# Recognizing an Aromatic Loop Surface on a NIPSNAP Domain

Aromatic rings set among charged side chains and exposed backbone pose a double problem for a binder. It must cover nonpolar surface while compensating the polar groups that lose their water in the process. Here a helical minibinder of 93 residues meets such a site on a NIPSNAP domain-containing protein from Deinococci. Every structure and binding effect described is a computed prediction, not a measurement.

Target sequence: MVVVRDVFQLHFGKTRDALALMKEGLAIEQRMGYPLSRVMVDVAGPYYTLVNESHFESLADFEASLARMGQDGDWRAWYARFVPLVREGRREIYRVVEV

Starting binder: GFDYKKKIFKLAGGNEEKYQMMLRFFEDVLKELEKENVKLSEKIEEKLIEKIAELVPEFLKERKKGNLDTHEKLDEIFEKLIKFVLKEVKKEN

Modelled complex:
């Protein structure tokens, strides 16, 4: 089990638009049969942050999801609308550890 | 010419967090106005930087209190900056 967090620093003034687009993105994920992402915003830490957290059985499954989404027309249209809202972003990938 | 990064750096007074916040506001205001085909004169850019320097420290103080909705407050500041700049542009025209 891996957790993928896409951490986006939004351009100021864009949170409402970004959240609306994330709702559309979740609908695309659901149509493609992927587990729905969790969407979060900062309470503290780097300001004006939007986090999209998703879960996969393995890193290979995540990489396959990227390849499949990248070929989907709805996903590409969504991505083109989302990218301009983001000032910068990074990806964090974690392994879930049972404790 | 006019080097807004140098001016913002000076007004931030060695505070990296303040510098980055002021820079983000300045660049995002310019980006939003570019979408409306509004280009600022050097004089208005300087006024914008001064207005940002007025508003950002208050946000940073309020944030330290721990009960601030940061997205809402930053949206309020952004809207104030856009309104301020558009008023200054109207005065020039």
């Amino acid at each position: 089990m891996v957790v993928v967090r896409d951490v986006f620093q939004l351009h100021f003034g864009k949170t409402r638009d970004a959240l609306a687009l994330m709702k559309e993105g979740l609908a695309i994920e659901q149509r493609m049969g992927y587990p729905l992402s969790r969407v979060m915003v900062d309470v503290a830490g780097p300001y004006y942050t939007l986090v999209n957290e998703s879960h996969f059985e393995s890193l290979a499954d995540f990489e396959a999801s990227l390849a499949r989404m990248g070929q989907d027309g709805d996903w590409r249209a969504w991505y083109a609308r989302f990218v301009p809202l983001v000032r910068e972003g990074r990806r964090e990938i974690y392994r879930v550890v049972e404790v | 010419g006019f080097d807004y990064k140098k001016k913002i750096f000076k007004l931030a007074g060695g505070n990296e967090e303040k510098y980055q916040m002021m820079l983000r506001f300045f660049e995002d205001v310019l980006k939003e106005l570019e979408k409306e085909n509004v280009k600022l004169s050097e004089k208005i850019e300087e006024k914008l930087i001064e207005k940002i320097a007025e508003l950002v420290p208050e946000f940073l103080k309020e944030r330290k209190k721990g009960n601030l909705d940061t997205h809402e407050k930053l949206d309020e500041i952004f809207e104030k900056l856009i309104k301020f700049v558009l008023k200054e542009v109207k005065k020039e025209n």

The target presents F12, Y47 and Y48 on loops, along with H11, K14 and D42, while T15 and R16 lie in a helix. The binder faces them with helices 2, 3 and 4. Each step makes substitutions in the current lead, initially the starting binder, and is judged against it.

## The aromatic patch and its surroundings

The first step is M21L/K43E/E72D. Binder M21, on helix 2, rests against target F12 and Y47, whereas K43 and E72 have no lasting contact with the target. The combination is computed to be unfavorable. No reliable bound arrangement emerges, and the loss cannot be assigned to any one substitution.

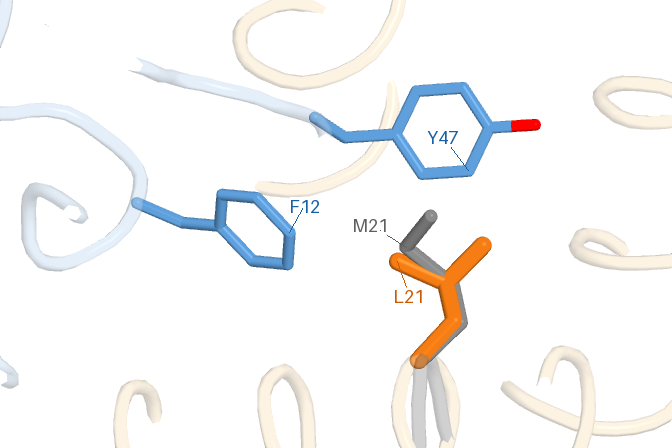
M21L overlaid on the earlier pose beside target F12 and Y47, with the old side chain gray, the new one orange and target residues blue. Each close-up shows one of several predicted models, with close polar atoms joined by dashes; the text follows the consensus of the predictions, so the two can differ.

In Y19F/R24N/T70S, binder Y19 has no steady partner, and T70 hydrogen-bonds to target D42. Binder R24 bonds to the backbone of target L10 and Y47 and lies against F12 and the like-charged R87. This step is expected to reduce affinity greatly. The complex is too uncertain to interpret, though asparagine may be too short to reach arginine's partners.

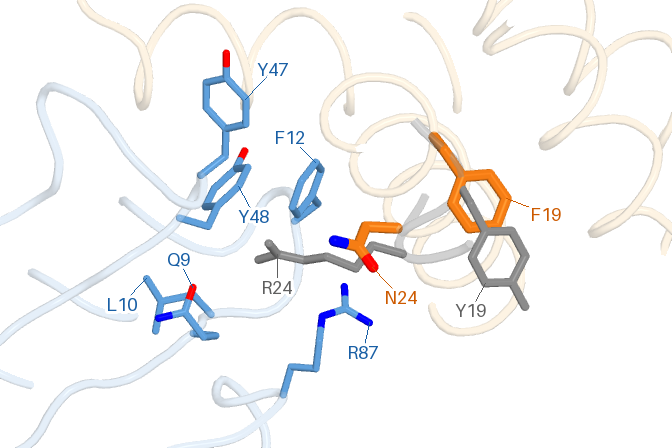
R24N and Y19F, with target residues including L10, F12, Y47 and R87.

E79D shortens an acidic side chain on helix 4 that makes no persistent target contact. It is computed to be strongly unfavorable. The binder can no longer be placed with confidence, a result that the starting contacts do not explain.

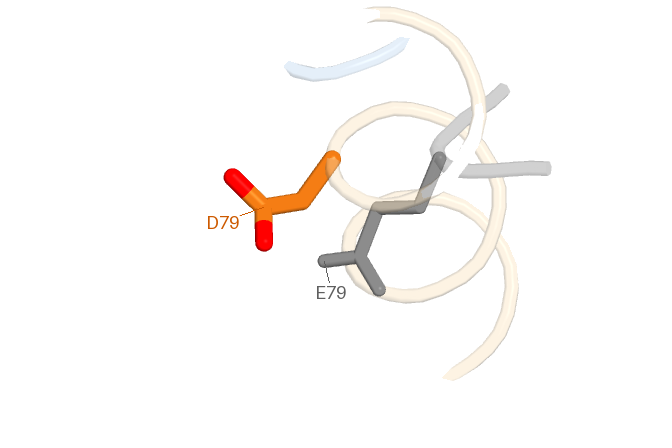
E79D, with no target residue near enough to be drawn.

R24I/F25T/D75F alters the same arginine together with binder F25, which touches target F12, and D75, which lies against target Y48 and hydrogen-bonds to it. A large reduction in affinity is expected. There is no dependable model of the new contacts, but giving up both an aromatic contact and a partner for the tyrosine hydroxyl is a plausible cost.

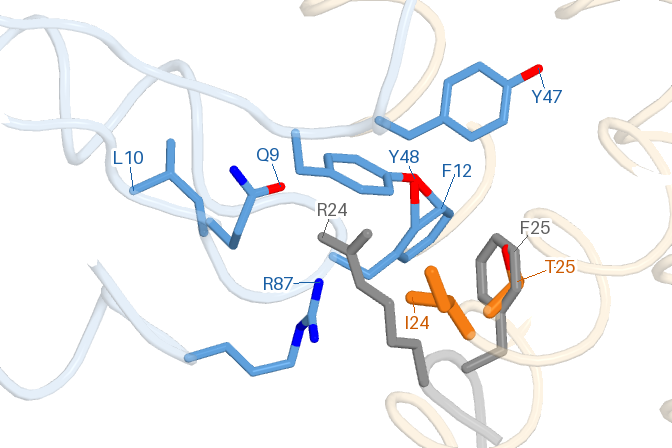
R24I and F25T, with target residues including F12, Y47 and Y48.

Next comes E17D/K35L/T70A. Binder E17 touches and hydrogen-bonds to target Y47, K35 sits near the like charge of target K14, and T70 bonds to target D42. The set is computed to be highly unfavorable, leaving the binding mode unresolved. Any relief of repulsion may be outweighed by shortening one hydrogen-bonding side chain and removing the hydroxyl of another.

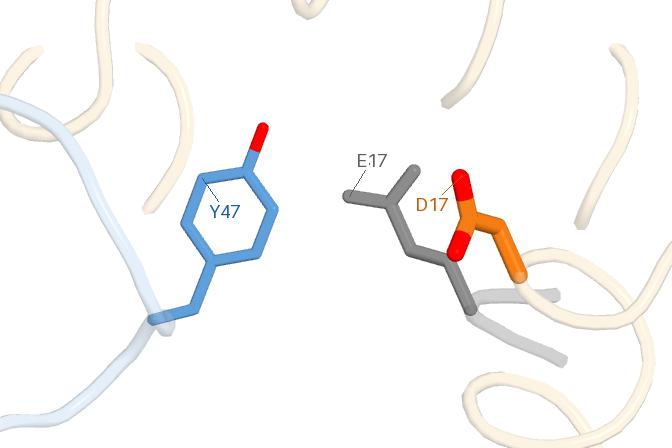
E17D beside target Y47.

L11A/R24N/L74E revisits the backbone-binding arginine and replaces two leucines. Binder L11, on helix 1, has no steady target contact, while L74, on helix 4, covers target F12 and Y48. Together the substitutions are expected to reduce affinity sharply. No trustworthy complex results, although a carboxylate would probably be costly to bury against those rings.

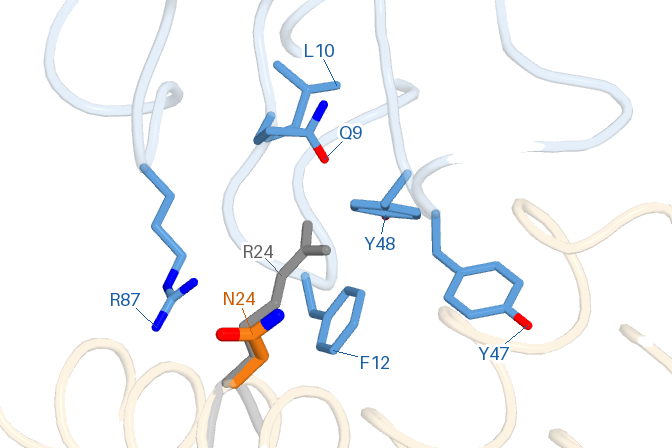
R24N overlaid on the earlier pose, with target residues including L10, F12, Y47 and R87.

M21I changes only the methionine lying against target F12 and Y47. The substitution is computed to be unfavorable, so the starting binder remains the current lead. The bound geometry is uncertain, but isoleucine branches next to the backbone and may fit this helical position poorly despite being hydrophobic.

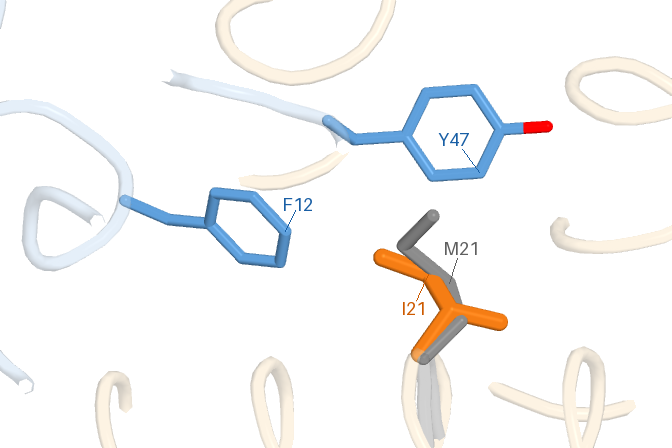
M21I overlaid on the earlier pose beside target F12 and Y47.

## Helix 2 along target H11, F12 and K14

R24G/K61A/E76D removes the side chain that reaches the target backbone, F12 and R87. It also changes binder K61 on helix 3 and E76 on helix 4, neither of which has a steady partner. The step is computed to be favorable and gives the new current lead.

G24 only grazes target F12, while D76 forms a salt bridge with target R16 and the backbone of binder E72 bonds to that arginine too. Binder H71 gains contact with target D42 but loses its bond to T15, and binder D75 shifts its packing from target Y48 to G13. Engaging R16 and easing repulsion from R87 may both help. Charge relief is unlikely to be the whole explanation, since the steps containing R24N and R24I also remove that charge.

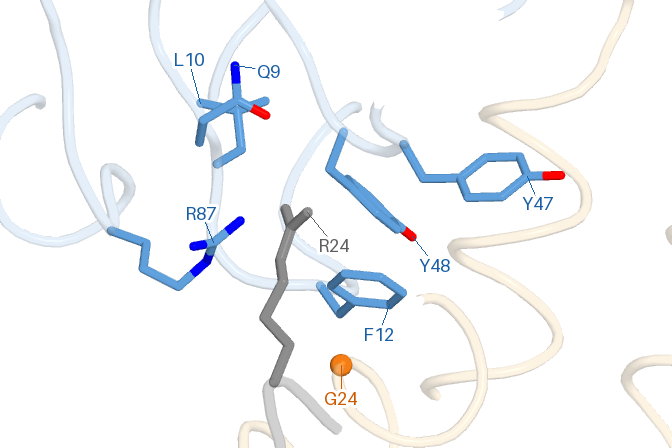
R24G, with target residues including L10, F12, Y47 and R87.

In K31L/E45Q/N67G, only binder K31 has a steady contact, against target H11. E45 lies on helix 3 and N67 in a binder loop. These substitutions are expected to enhance affinity, and all are carried forward. L31 merely brushes H11, and binder H71 regains its hydrogen bond to target T15. A subtle reseating of the binder may be responsible, but the contacts offer no firm explanation.

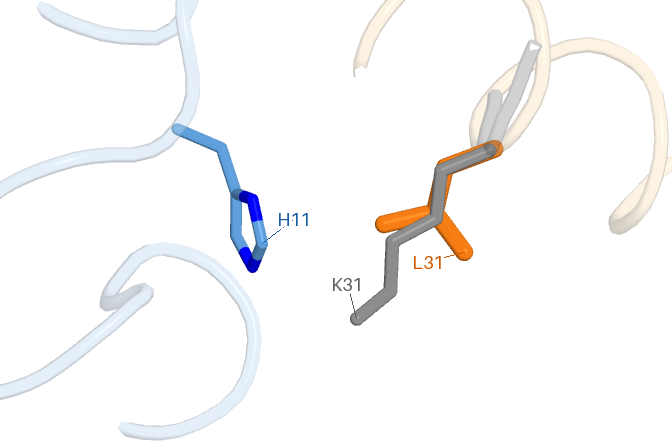
K31L beside target H11.

M21L now appears alone, in a current lead whose M21 touches target Y47 but no longer F12. It is computed to be favorable and is retained. Leucine reaches both rings, suggesting that its shape fills the space between them better in this setting. The first step includes the same substitution with the opposite outcome, so accompanying changes and background evidently matter.

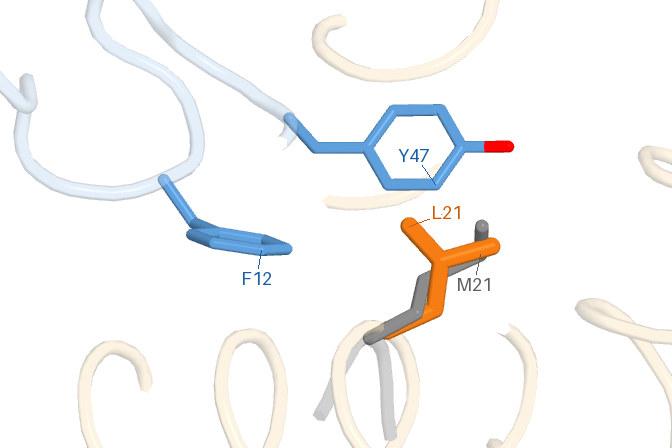
M21L beside target F12 and Y47.

F25W/E32R/E79F involves binder F25, against target F12, and two salt bridges: binder E32 with target K14, and binder E79, by now, with target R16. Affinity is expected to be greatly reduced. W25 still meets F12, but R32 puts positive charge beside K14, and F79 touches target G13 instead of pairing with R16. Target Y47 loses its hydrogen bonds from binder E17 and R63. The lost polar pairings probably outweigh the gains, which include extra helix 3 packing and a salt bridge from R63 to target D42.

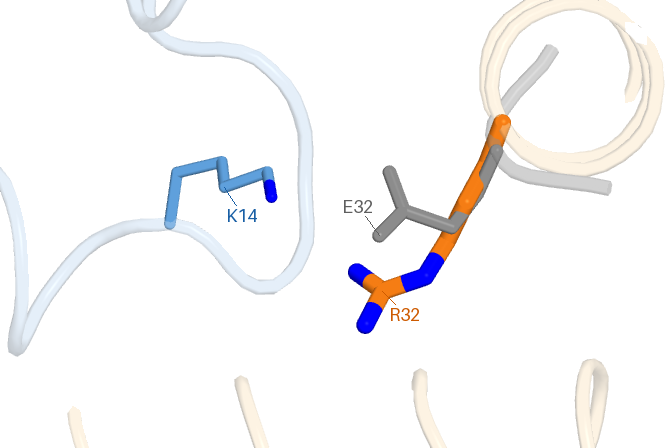
E32R beside target K14.

## Helix 4 and the neighboring contacts

E17Y/R63I/E72W replaces binder E17 and R63, both hydrogen-bonded to target Y47. R63 also bonds to the backbone of target V43, and E72 uses its own backbone to bond to target R16. The result is computed to be unfavorable. Y17 and I63 make only glancing contact, while W72 spreads over target T15, R16 and L19. That added packing apparently fails to repay the lost hydrogen bonds.

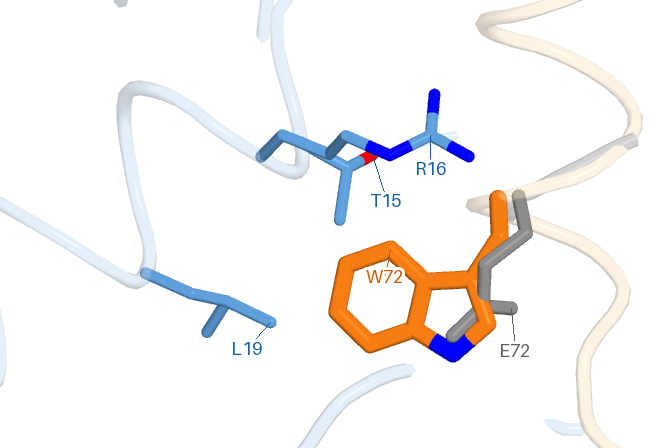
E72W beside target T15, R16 and L19.

R63K/H71Q/E72D again changes the partners of target Y47, V43 and R16. It also replaces binder H71, which bonds to target D42 and lies against T15, V41, D42 and Y48. This variant is expected to enhance affinity and becomes the current lead. K63 keeps the bond to Y47, and Q71 touches T15 and V41 while bonding to the D42 backbone. D72 retains the backbone bond to R16 and adds a salt bridge, as binder D75 loses its own. The shorter acid may suit R16 better, though its contribution is not isolated.

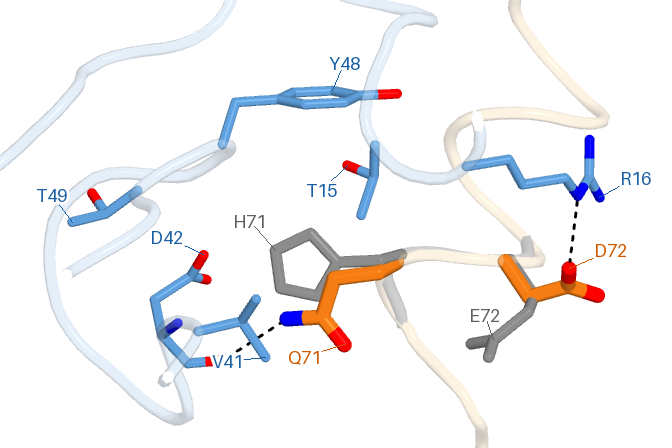
H71Q and E72D, with target residues including T15, R16, V41 and D42.

L74E, made alone, replaces a leucine that nestles against target Y47 and Y48 and bonds to Y48 through its backbone. It is computed to be strongly unfavorable, and no convincing complex remains. The likely cause is a charge stripped of water where nonpolar packing used to be, which also fits the earlier step containing L74E.

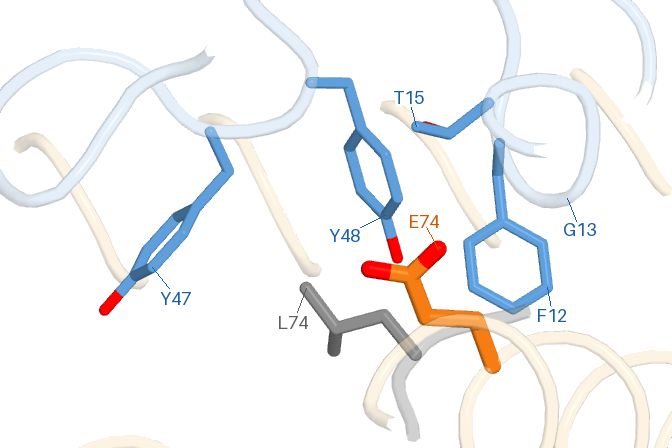
L74E, with target residues including F12, Y47 and Y48.

## Around the rim of the aromatic patch

In E17V/K35F/D76W, binder E17 is hydrogen-bonded to target Y47, K35 skims target P84, and D76 pairs with target R16. The step is expected to reduce affinity substantially. The new side chains cannot be located reliably, but valine cannot make the hydrogen bond and tryptophan cannot make the salt bridge, which may account for the loss.

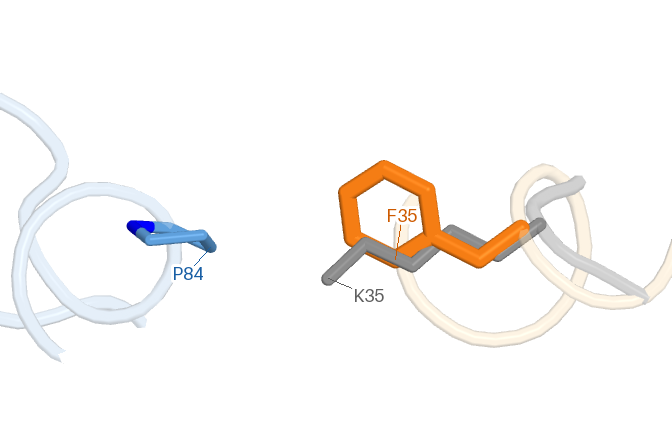
K35F overlaid on the earlier pose beside target P84.

G24L/L31R/F78Y changes binder G24 and L31, in light contact with target F12 and H11 respectively, and F78, which covers target F12 and G13. The combination is computed to be very unfavorable. Yet L24 packs against F12, R31 hydrogen-bonds to H11, and Y78 keeps its predecessor's partners. Binder Q71 rearranges its hydrogen bonds, and D75 loses packing against target R16. These contacts do not readily explain so large a loss.

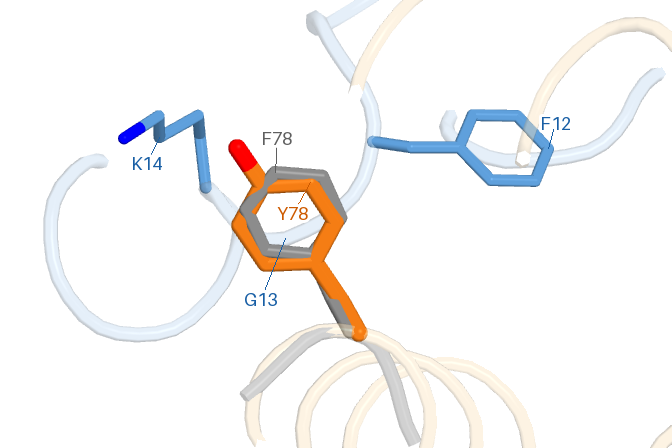
F78Y beside target F12, G13 and K14.

## The interface as a whole

The best design combines M21L/R24G/K31L/E45Q/K61A/R63K/N67G/H71Q/E72D/E76D. It is computed to be far more favorable than the starting binder, and its interface is modelled with confidence.

Final binder: GFDYKKKIFKLAGGNEEKYQLMLGFFEDVLLELEKENVKLSEKIQEKLIEKIAELVPEFLAEKKKGGLDTQDKLDDIFEKLIKFVLKEVKKEN

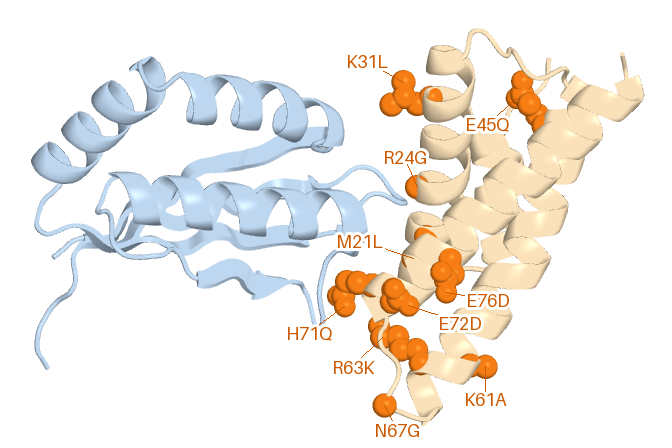
The final complex, with the target pale blue, the binder pale orange and side chains that differ from the start as orange spheres.

The predictions favor a nonpolar center, with binder L21, F25, F59, L74 and F78 covering target F12, Y47 and Y48. Around it they favor matched polar groups. Binder E17 and K63 bond to target Y47, D28 to target H11 and the F12 backbone, and Q71 to the target D42 backbone. Binder D75 engages target Y48 and the backbone from K14 to R16. Acids answer the target's positive charges, with E32 facing K14 and D72, D76 and E79 surrounding R16.

The clearest things to avoid are a carboxylate at binder position 74 and, at least in the starting background, isoleucine at 21 or aspartate at 79. Evidence from combined substitutions is less certain, but it favors glycine at 24 and argues against positive charge at 32 or trading the polar partners of target Y47 and R16 for hydrophobic side chains.